The GatB/YqeY domain-containing protein from Bacillota offered a binder an awkward surface: small greasy patches broken up by basic, acidic and amide side chains, nearly all on helices. Each oily contact had to be made beside groups that wanted a partner of opposite charge or a hydrogen bond, and a side chain that satisfied one neighbor could easily offend the next. The starting point was a 94-residue helical minibinder. All the structures and binding outcomes described here were computed, and none was measured in a laboratory.

Target sequence: MNLTERLNEDMKQAMKNKDKFRLSVIRMIRSSIKNLEIEQKRTLDDGEVLDILQREVKQRKDSLQEFTKAGRDDLAADVQAEVNIISEYLPEQMTEEEIKAVVQQTIQEVGASSKADMGKVMGALMPKVKGRADGRLVNQIVQQFLQ

Starting binder sequence: MSLREEYAELFREFLRSRPTRRSFREHEAVRALLQEIAAMLAADSLRRFRRRARRAFRRLRRLRREVRDDPEFRAFAIRLRMLFRALGLDRYAR

This is the structural model for those sequences.
Amino acid sequence: MNLTERLNEDMKQAMKNKDKFRLSVIRMIRSSIKNLEIEQKRTLDDGEVLDILQREVKQRKDSLQEFTKAGRDDLAADVQAEVNIISEYLPEQMTEEEIKAVVQQTIQEVGASSKADMGKVMGALMPKVKGRADGRLVNQIVQQFLQ
Amino acid sequence: MSLREEYAELFREFLRSRPTRRSFREHEAVRALLQEIAAMLAADSLRRFRRRARRAFRRLRRLRREVRDDPEFRAFAIRLRMLFRALGLDRYAR
Repeated sequence: MNLTERLNEDMKQAMKNKDKFRLSVIRMIRSSIKNLEIEQKRTLDDGEVLDILQREVKQRKDSLQEFTKAGRDDLAADVQAEVNIISEYLPEQMTEEEIKAVVQQTIQEVGASSKADMGKVMGALMPKVKGRADGRLVNQIVQQFLQ
Repeated sequence: MSLREEYAELFREFLRSRPTRRSFREHEAVRALLQEIAAMLAADSLRRFRRRARRAFRRLRRLRREVRDDPEFRAFAIRLRMLFRALGLDRYAR
């Protein structure tokens, strides 16, 4: 069962369970997929769906910081709950420590020593972290190692 | 359910789940935005829905600038912006 099919089935289950919050989140994801499929004039594969899910998580994590800074922990909790639901469809996310370890290993594997090697490092690193880590954080960590 | 109806249900759920105090409803910029959203939800085609959504998004951008210091208005505007963006309804708005 691909991710789109799983999302469709979970939407039906949320409707049956009268789980309005989960239903709203799943419906938004499905609508984002449908919108891109119309624009691209084709169906999306699981890799493309994972990209949408990661974007939705990133947007919400950015909003968490805004709500926390504004002293609105109640709104931050709502957004965190949305992230938790979306994350059910993502592979297990890497911790910062796990990202650092993979980055260090990848730098050694490709023989990188400077920022000039950034493209080489990122190219080798992406298959290892796709869908499992925030690309911004990965890039930041790589820059720390390649001074 | 059609794509338009799915979009409309998401906006209706957002509005129902976010009680708007009288002070919010009486704010001029909020009233203008809610009126445009009401017009959007009344649209009878996806094309008209999207056209109205772009107008509503433009009003939302103005609201965010005008009320950025009030956390409750800011939270409302941020959440609504997230919904517009997730559905691609912010495209080509100026």

The starting binder used its first and fifth helices. On the first, L3 lay against the target's K34 and I38, E6 paired with the target's R30 and K34, Y7 reached S31 and N35, and L10 covered R27 and M28. On the fifth, A75, I78 and R79 met the target's F67, R74 and R79 formed salt bridges with E66 and E82, and A86 and L87 sat by M28 and S31. Just beyond that helix, R91 paired with E39. This was the first reference; each design below was compared with the reference of its moment, which changed only when a design was predicted to do better.

The first design carried R50→S/L87→V, and likely made a binder neither tighter nor looser than the reference. On the binder's fourth helix, R50 had only grazed the target's N35, and S50 lost even that. On the fifth, L87 had rested on the target's S31, while V87 touched S31 and N35 lightly. Valine is smaller but still greasy, which may be why little changed. The reference stayed.

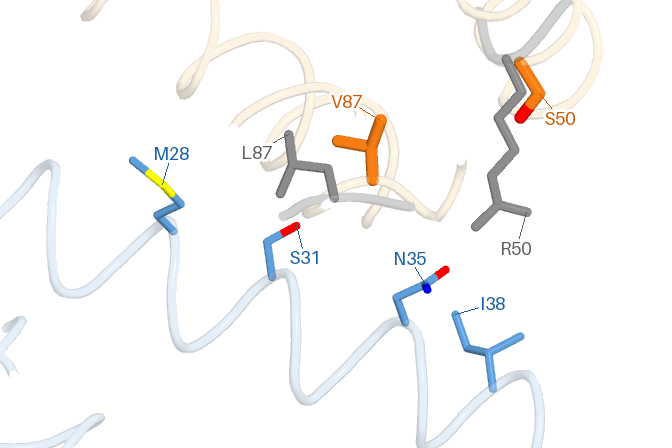
The R50→S/L87→V variant near target residues M28, S31, N35 and I38, with the old side chains gray, the new ones orange and the target's residues blue. The close-ups each come from a single predicted structure, whose polar contacts are dashed; some don't hold up in repeat predictions, and the text doesn't count them.

The next design changed the same fifth-helix position alone, L87→E. Carrying it, the binder was predicted to bind much worse than the reference. No reliable structure came with that result, so E87's own contacts are unknown. A plausible reason is that L87 gave the target's M28 and S31 region an oily neighbor, whereas glutamate brought a charge that prefers water. The reference was kept.

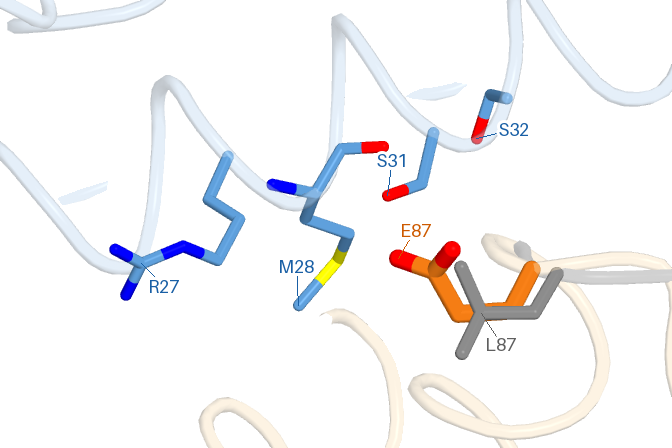
L87→E, laid onto the earlier design's pose, with target residues R27, M28, S31 and S32.

Then came L10→V/R18→L/R85→F, and the target was predicted to associate with this variant about as readily as with the reference. The binder settled in a different pose, so old and new contacts cannot be matched one to one. In it, V10 no longer held R27 and M28, F85 lost a slight touch on the target's Q59, and L18, in the loop after the first helix, gained a hydrogen bond from its backbone to the target's R72. The contacts do not show how these changes balanced. Nothing was carried forward.

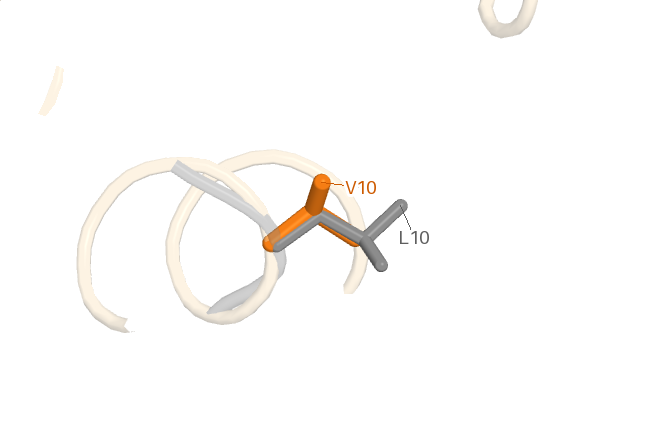
L10→V, with the old binder laid onto the new pose; no target residue is close enough to be drawn.

E72→H altered the start of the fifth helix. Binding to the target after it was reduced, tentatively, in the predictions. The binder's E72 had brushed the target's R72, and the histidine variant gave no dependable pose to compare. Losing a negative charge near an arginine would fit the decline. The reference remained in place.

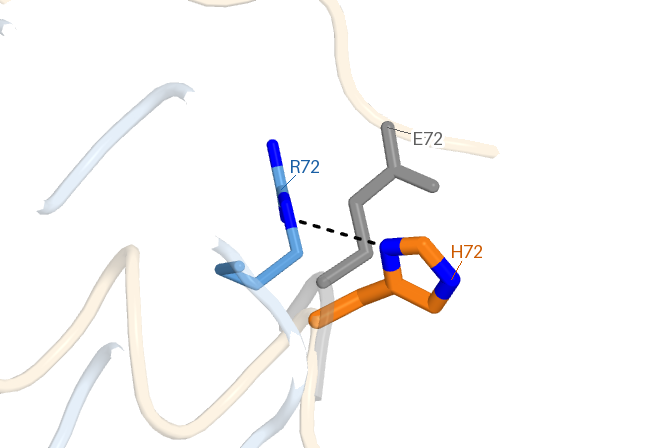
E72→H with target residue R72.

E13→K reversed a charge on the first helix. Introducing it was predicted to lower the binder's affinity for the target. E13 had made no lasting contact, and the new pose was unreliable, so the contacts offer no direct explanation. The target's K20 and R27 lie in this neighborhood, though, and a lysine there may have added repulsion. The edit was not kept.

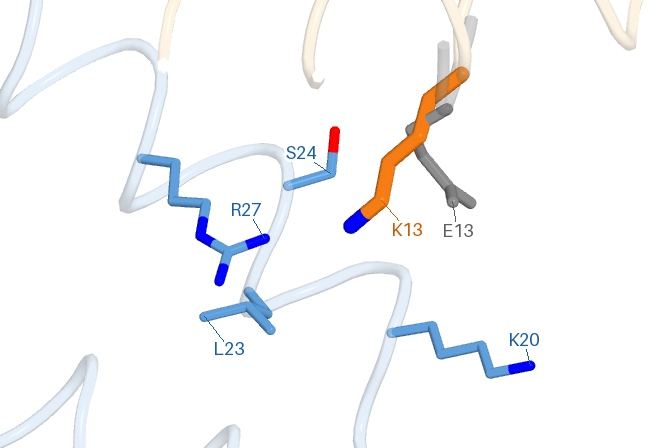
E13→K with target residues K20, L23, S24 and R27.

P71→S sat just ahead of E72 on the fifth helix. Its predicted affinity class was unaltered. P71 had leaned on the target's R72; S71 instead made faint contact with A70, R72 and L75. The proline's contact was probably worth little at this edge of the interface. The reference did not change.

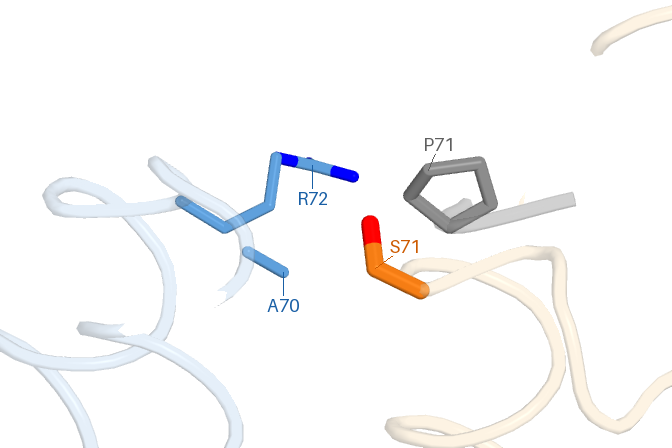
P71→S with target residues A70 and R72.

L3→F/R85→N/A86→Q touched both binding helices at once, and likely made a looser binder than the reference. Before, L3 had covered the target's K34 and I38, R85 had skimmed Q59, and A86 had sat against M28 while its backbone hydrogen-bonded to S32. The new contacts could not be placed reliably. Larger side chains at 3 and 86 may have fitted poorly, but the three replacements cannot be separated. The reference was retained.

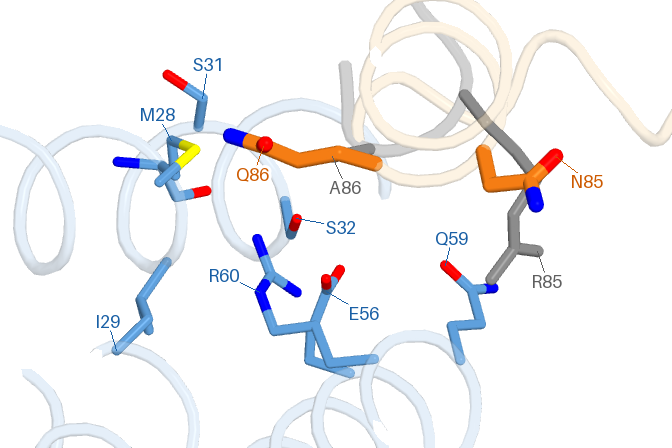
R85→N/A86→Q with target residues M28, I29, S31, S32, E56, Q59 and R60.

R91→M came in the loop after the fifth helix. Carrying it, the binder was predicted to bind about like the reference. The salt bridge from R91 to the target's E39 disappeared, and M91 found no lasting partner, while E6 on the first helix now lay against the target's K34. That outer salt bridge seems to have contributed little. The reference stood.

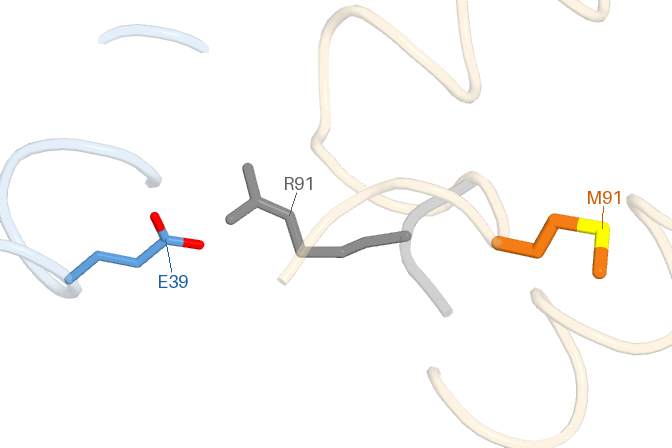
R91→M with target residue E39.

I78→A/L87→E paired two changes on the fifth helix. The target was predicted to associate far less readily with this variant than with the reference. I78 had covered the target's E66 and F67, and L87 had rested on S31; neither new side chain could be placed with confidence. L87→E had been similarly damaging alone, so it could account for the drop, and the cost of trimming I78 stays unknown. The reference was unchanged.

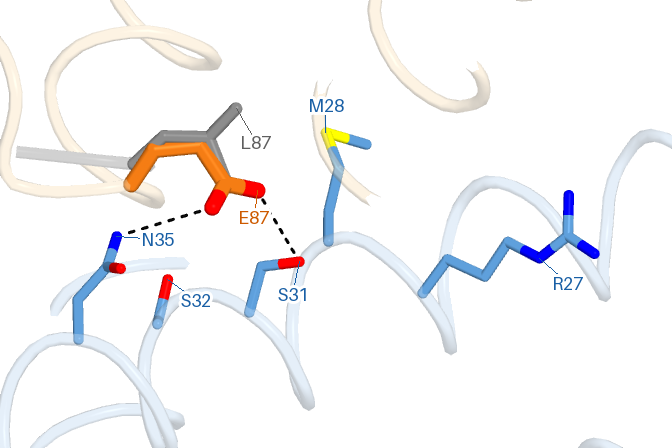
L87→E from the I78→A/L87→E design, with target residues R27, M28, S31, S32 and N35.

R91→K returned to the loop position. Predicted binding to the target after it was unchanged, tentatively. K91 kept the salt bridge to the target's E39, as expected when one positive side chain replaces another, though P71 lost its contact with R72. The reference was not replaced.

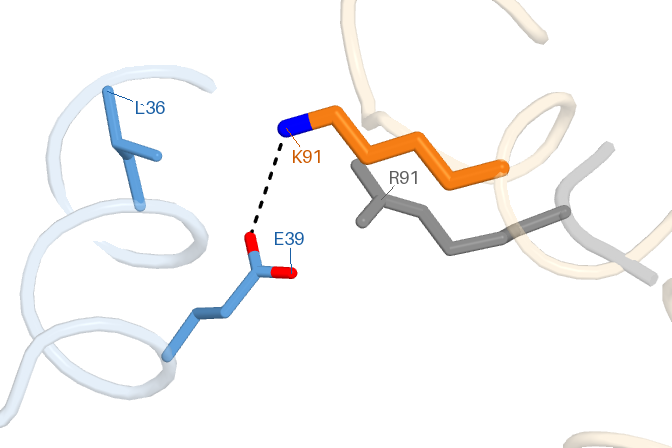
R91→K with target residues L36 and E39.

L3→Y/Y7→N/A86→S changed two first-helix positions and one on the fifth. Introducing the three was predicted to raise the binder's affinity for the target by a wide margin. Y3 held on to I38 and met N35 in place of K34, while N7 made only slight contact with S31 and N35, less than Y7 had. The clearest gain was at 86: S86 still touched M28, its side chain hydrogen-bonded to the target's E56 and Q59, and its backbone bonded to R55 as well as S32. A small hydroxyl suits such polar neighbors, but no single replacement can claim the credit. This design became the new reference, with Y3, N7 and S86.

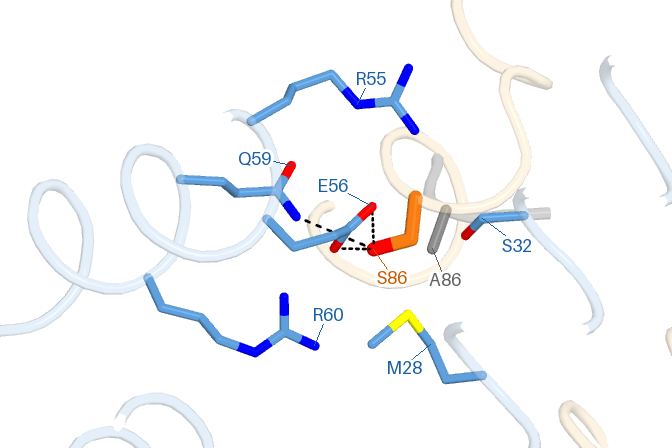
A86→S with target residues M28, S32, R55, E56, Q59 and R60.

P71→S was then tried on the new background, where its predicted affinity class was again unaltered. P71 now only grazed the target's A70 and R72, and S71 did the same. E9, on the first helix, lost its contact with R27, with no visible penalty. The position still looked tolerant, and the reference stayed as it was.

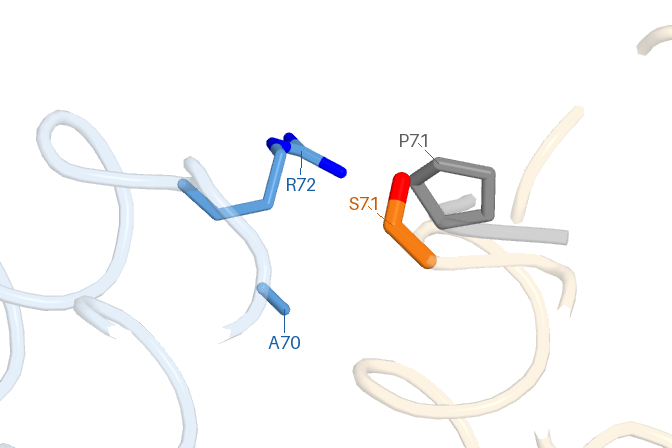
P71→S on the newer background, with target residues A70 and R72.

R74→K/R79→M changed two basic residues on the fifth helix, and likely made a looser binder than the reference. R74 had paired with the target's E66, and K74 kept no lasting contact. M79 still lay on F67 but could not replace R79's salt bridge to E82. Two lost charge pairs would explain the decline, though the share of each is unknown. The reference was kept.

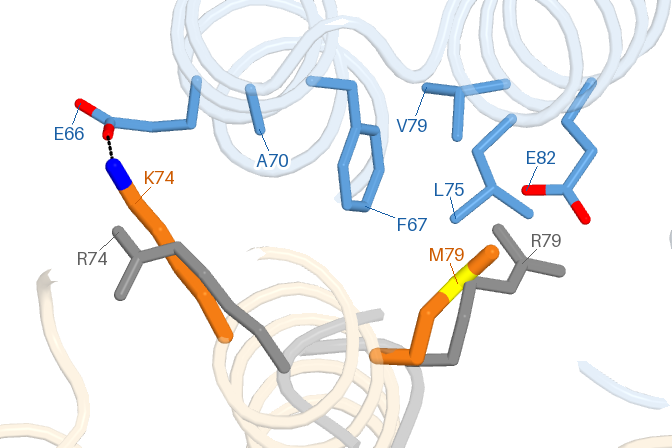
R74→K/R79→M with target residues E66, F67, A70, L75, V79 and E82.

L10→H went into the first helix alone. Carrying it, the binder was predicted to bind better than the reference. H10 stayed against the target's R27 and M28, as L10 had, and added contact and a hydrogen bond with S31. Around it, L83 and L87 moved onto M28, while E6 lost its salt bridge to R30. Histidine probably helped by being both flat enough to cover M28 and polar enough to satisfy S31. H10 was carried forward in a new reference.

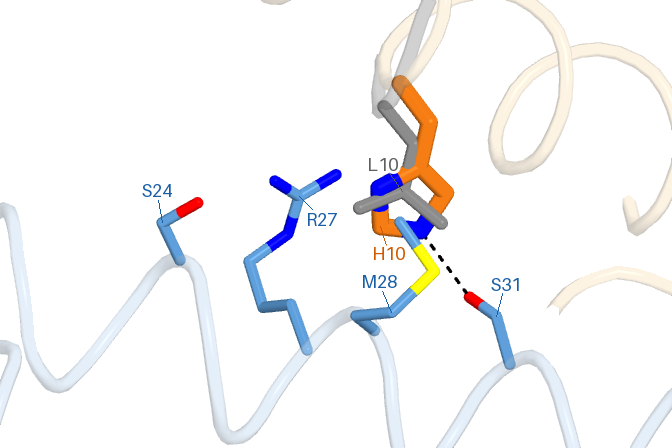
L10→H with target residues S24, R27, M28 and S31.

S86→R put a long, charged side chain on the fifth helix. The target was predicted to associate far less readily with this variant than with the reference. R86 kept the contact with M28 and the backbone hydrogen bond to S32, and gained a salt bridge to the target's E82. It lost the serine's hydrogen bonds to E56 and Q59, came close to the like-charged R60, and R79 no longer paired with E82. Bulk and repulsion probably outweighed the new salt bridge. S86 remained in the reference.

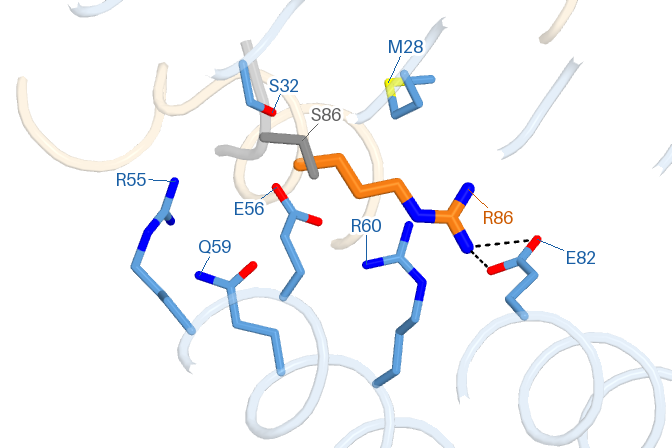
S86→R with target residues M28, S32, R55, E56, Q59, R60 and E82.

Y3→L/R18→F restored the original leucine at the first helix's start and changed the loop after that helix. Predicted binding to the target improved, tentatively. L3 touched K34 as well as the N35 and I38 that Y3 had reached, and E6 now paired with K34 and hydrogen-bonded to S31. Neither R18 nor F18 had a lasting target contact. The contacts point toward L3, but the pair was never split, so F18 may have mattered in some unseen way. Both replacements entered the new reference.

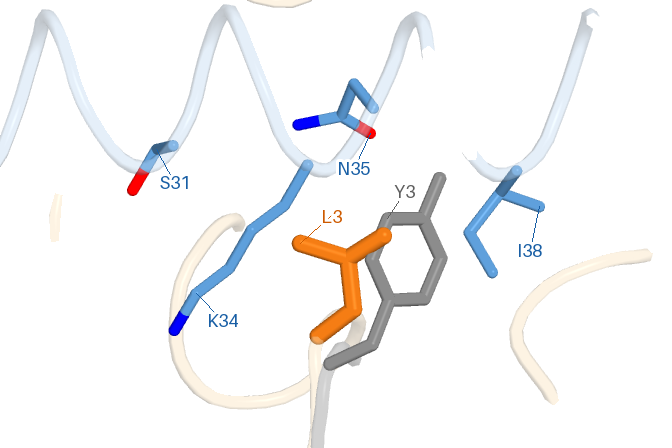
Y3→L with target residues S31, K34, N35 and I38.

H10→L/L87→Y altered both binding helices. Introducing the pair was predicted to lower the binder's affinity for the target severely. L10 held none of H10's contacts with R27, M28 and S31. Y87 kept S31 and gained a backbone hydrogen bond to N35, but gave up M28. Losing cover over M28 from both sides may explain much of the drop, although the two effects cannot be divided. The reference held.

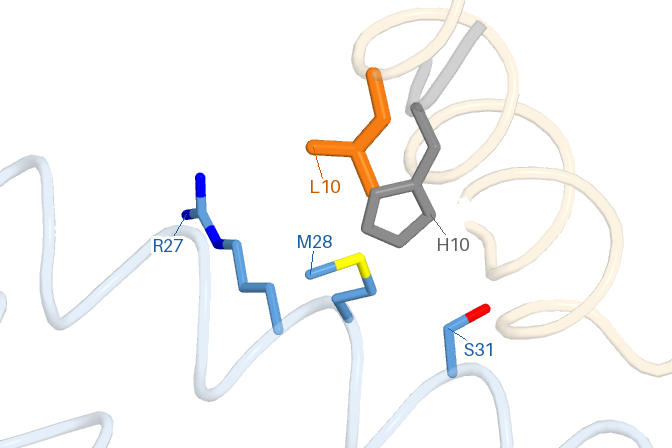
H10→L with target residues R27, M28 and S31.

R81→H lay on the fifth helix, and its predicted affinity class was unaltered. R81 had only skimmed the target's E66, and H81 made no lasting contact. So weak a touch probably had little to lose. The reference was left intact.

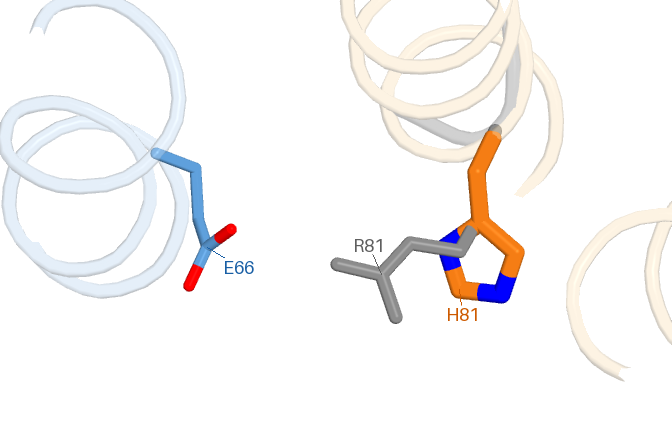
R81→H with target residue E66.

The best design overall was therefore the one that brought in Y3→L/R18→F. Against the starting binder it carried Y7→N, L10→H, R18→F and A86→S, with L3 back to its original leucine, and it was predicted to bind far better.

Final binder sequence: MSLREENAEHFREFLRSFPTRRSFREHEAVRALLQEIAAMLAADSLRRFRRRARRAFRRLRRLRREVRDDPEFRAFAIRLRMLFRSLGLDRYAR

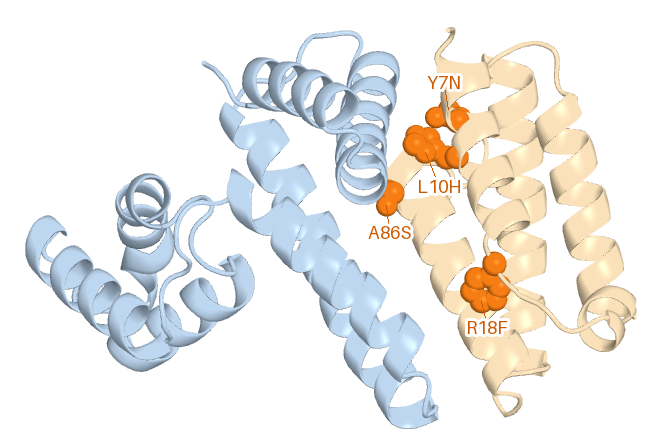
The whole final complex, with the target pale blue, the binder pale orange and the side chains that differ from the start shown as orange spheres.

Taken together, the predictions favor a binder that covers the target's M28 while answering the polar groups around it. Position 10 carries much of this, and histidine, able to touch M28 and hydrogen-bond to S31, is the best-supported choice because it was tested alone. Position 87 should stay greasy and modest in size: glutamate was badly tolerated, valine passed alongside another change, and tyrosine appeared only in a failing pair. Position 86 wants something small, with serine favored for its hydrogen bonds to E56 and Q59, though its benefit arrived with two other replacements; arginine there is best avoided.

At position 3, leucine suits the stretch formed by K34, N35 and I38, with the caveat that its return came with F18. Acidic E6 is a sensible partner for K34, and keeping R74 and R79 opposite E66 and E82 is prudent, since changing both together weakened predicted binding. Negative charge at 13 and 72, near basic parts of the target, also looks worth preserving. Positions 71, 81 and 91 tolerated what was tried, which makes them better places to adjust other properties than to seek affinity.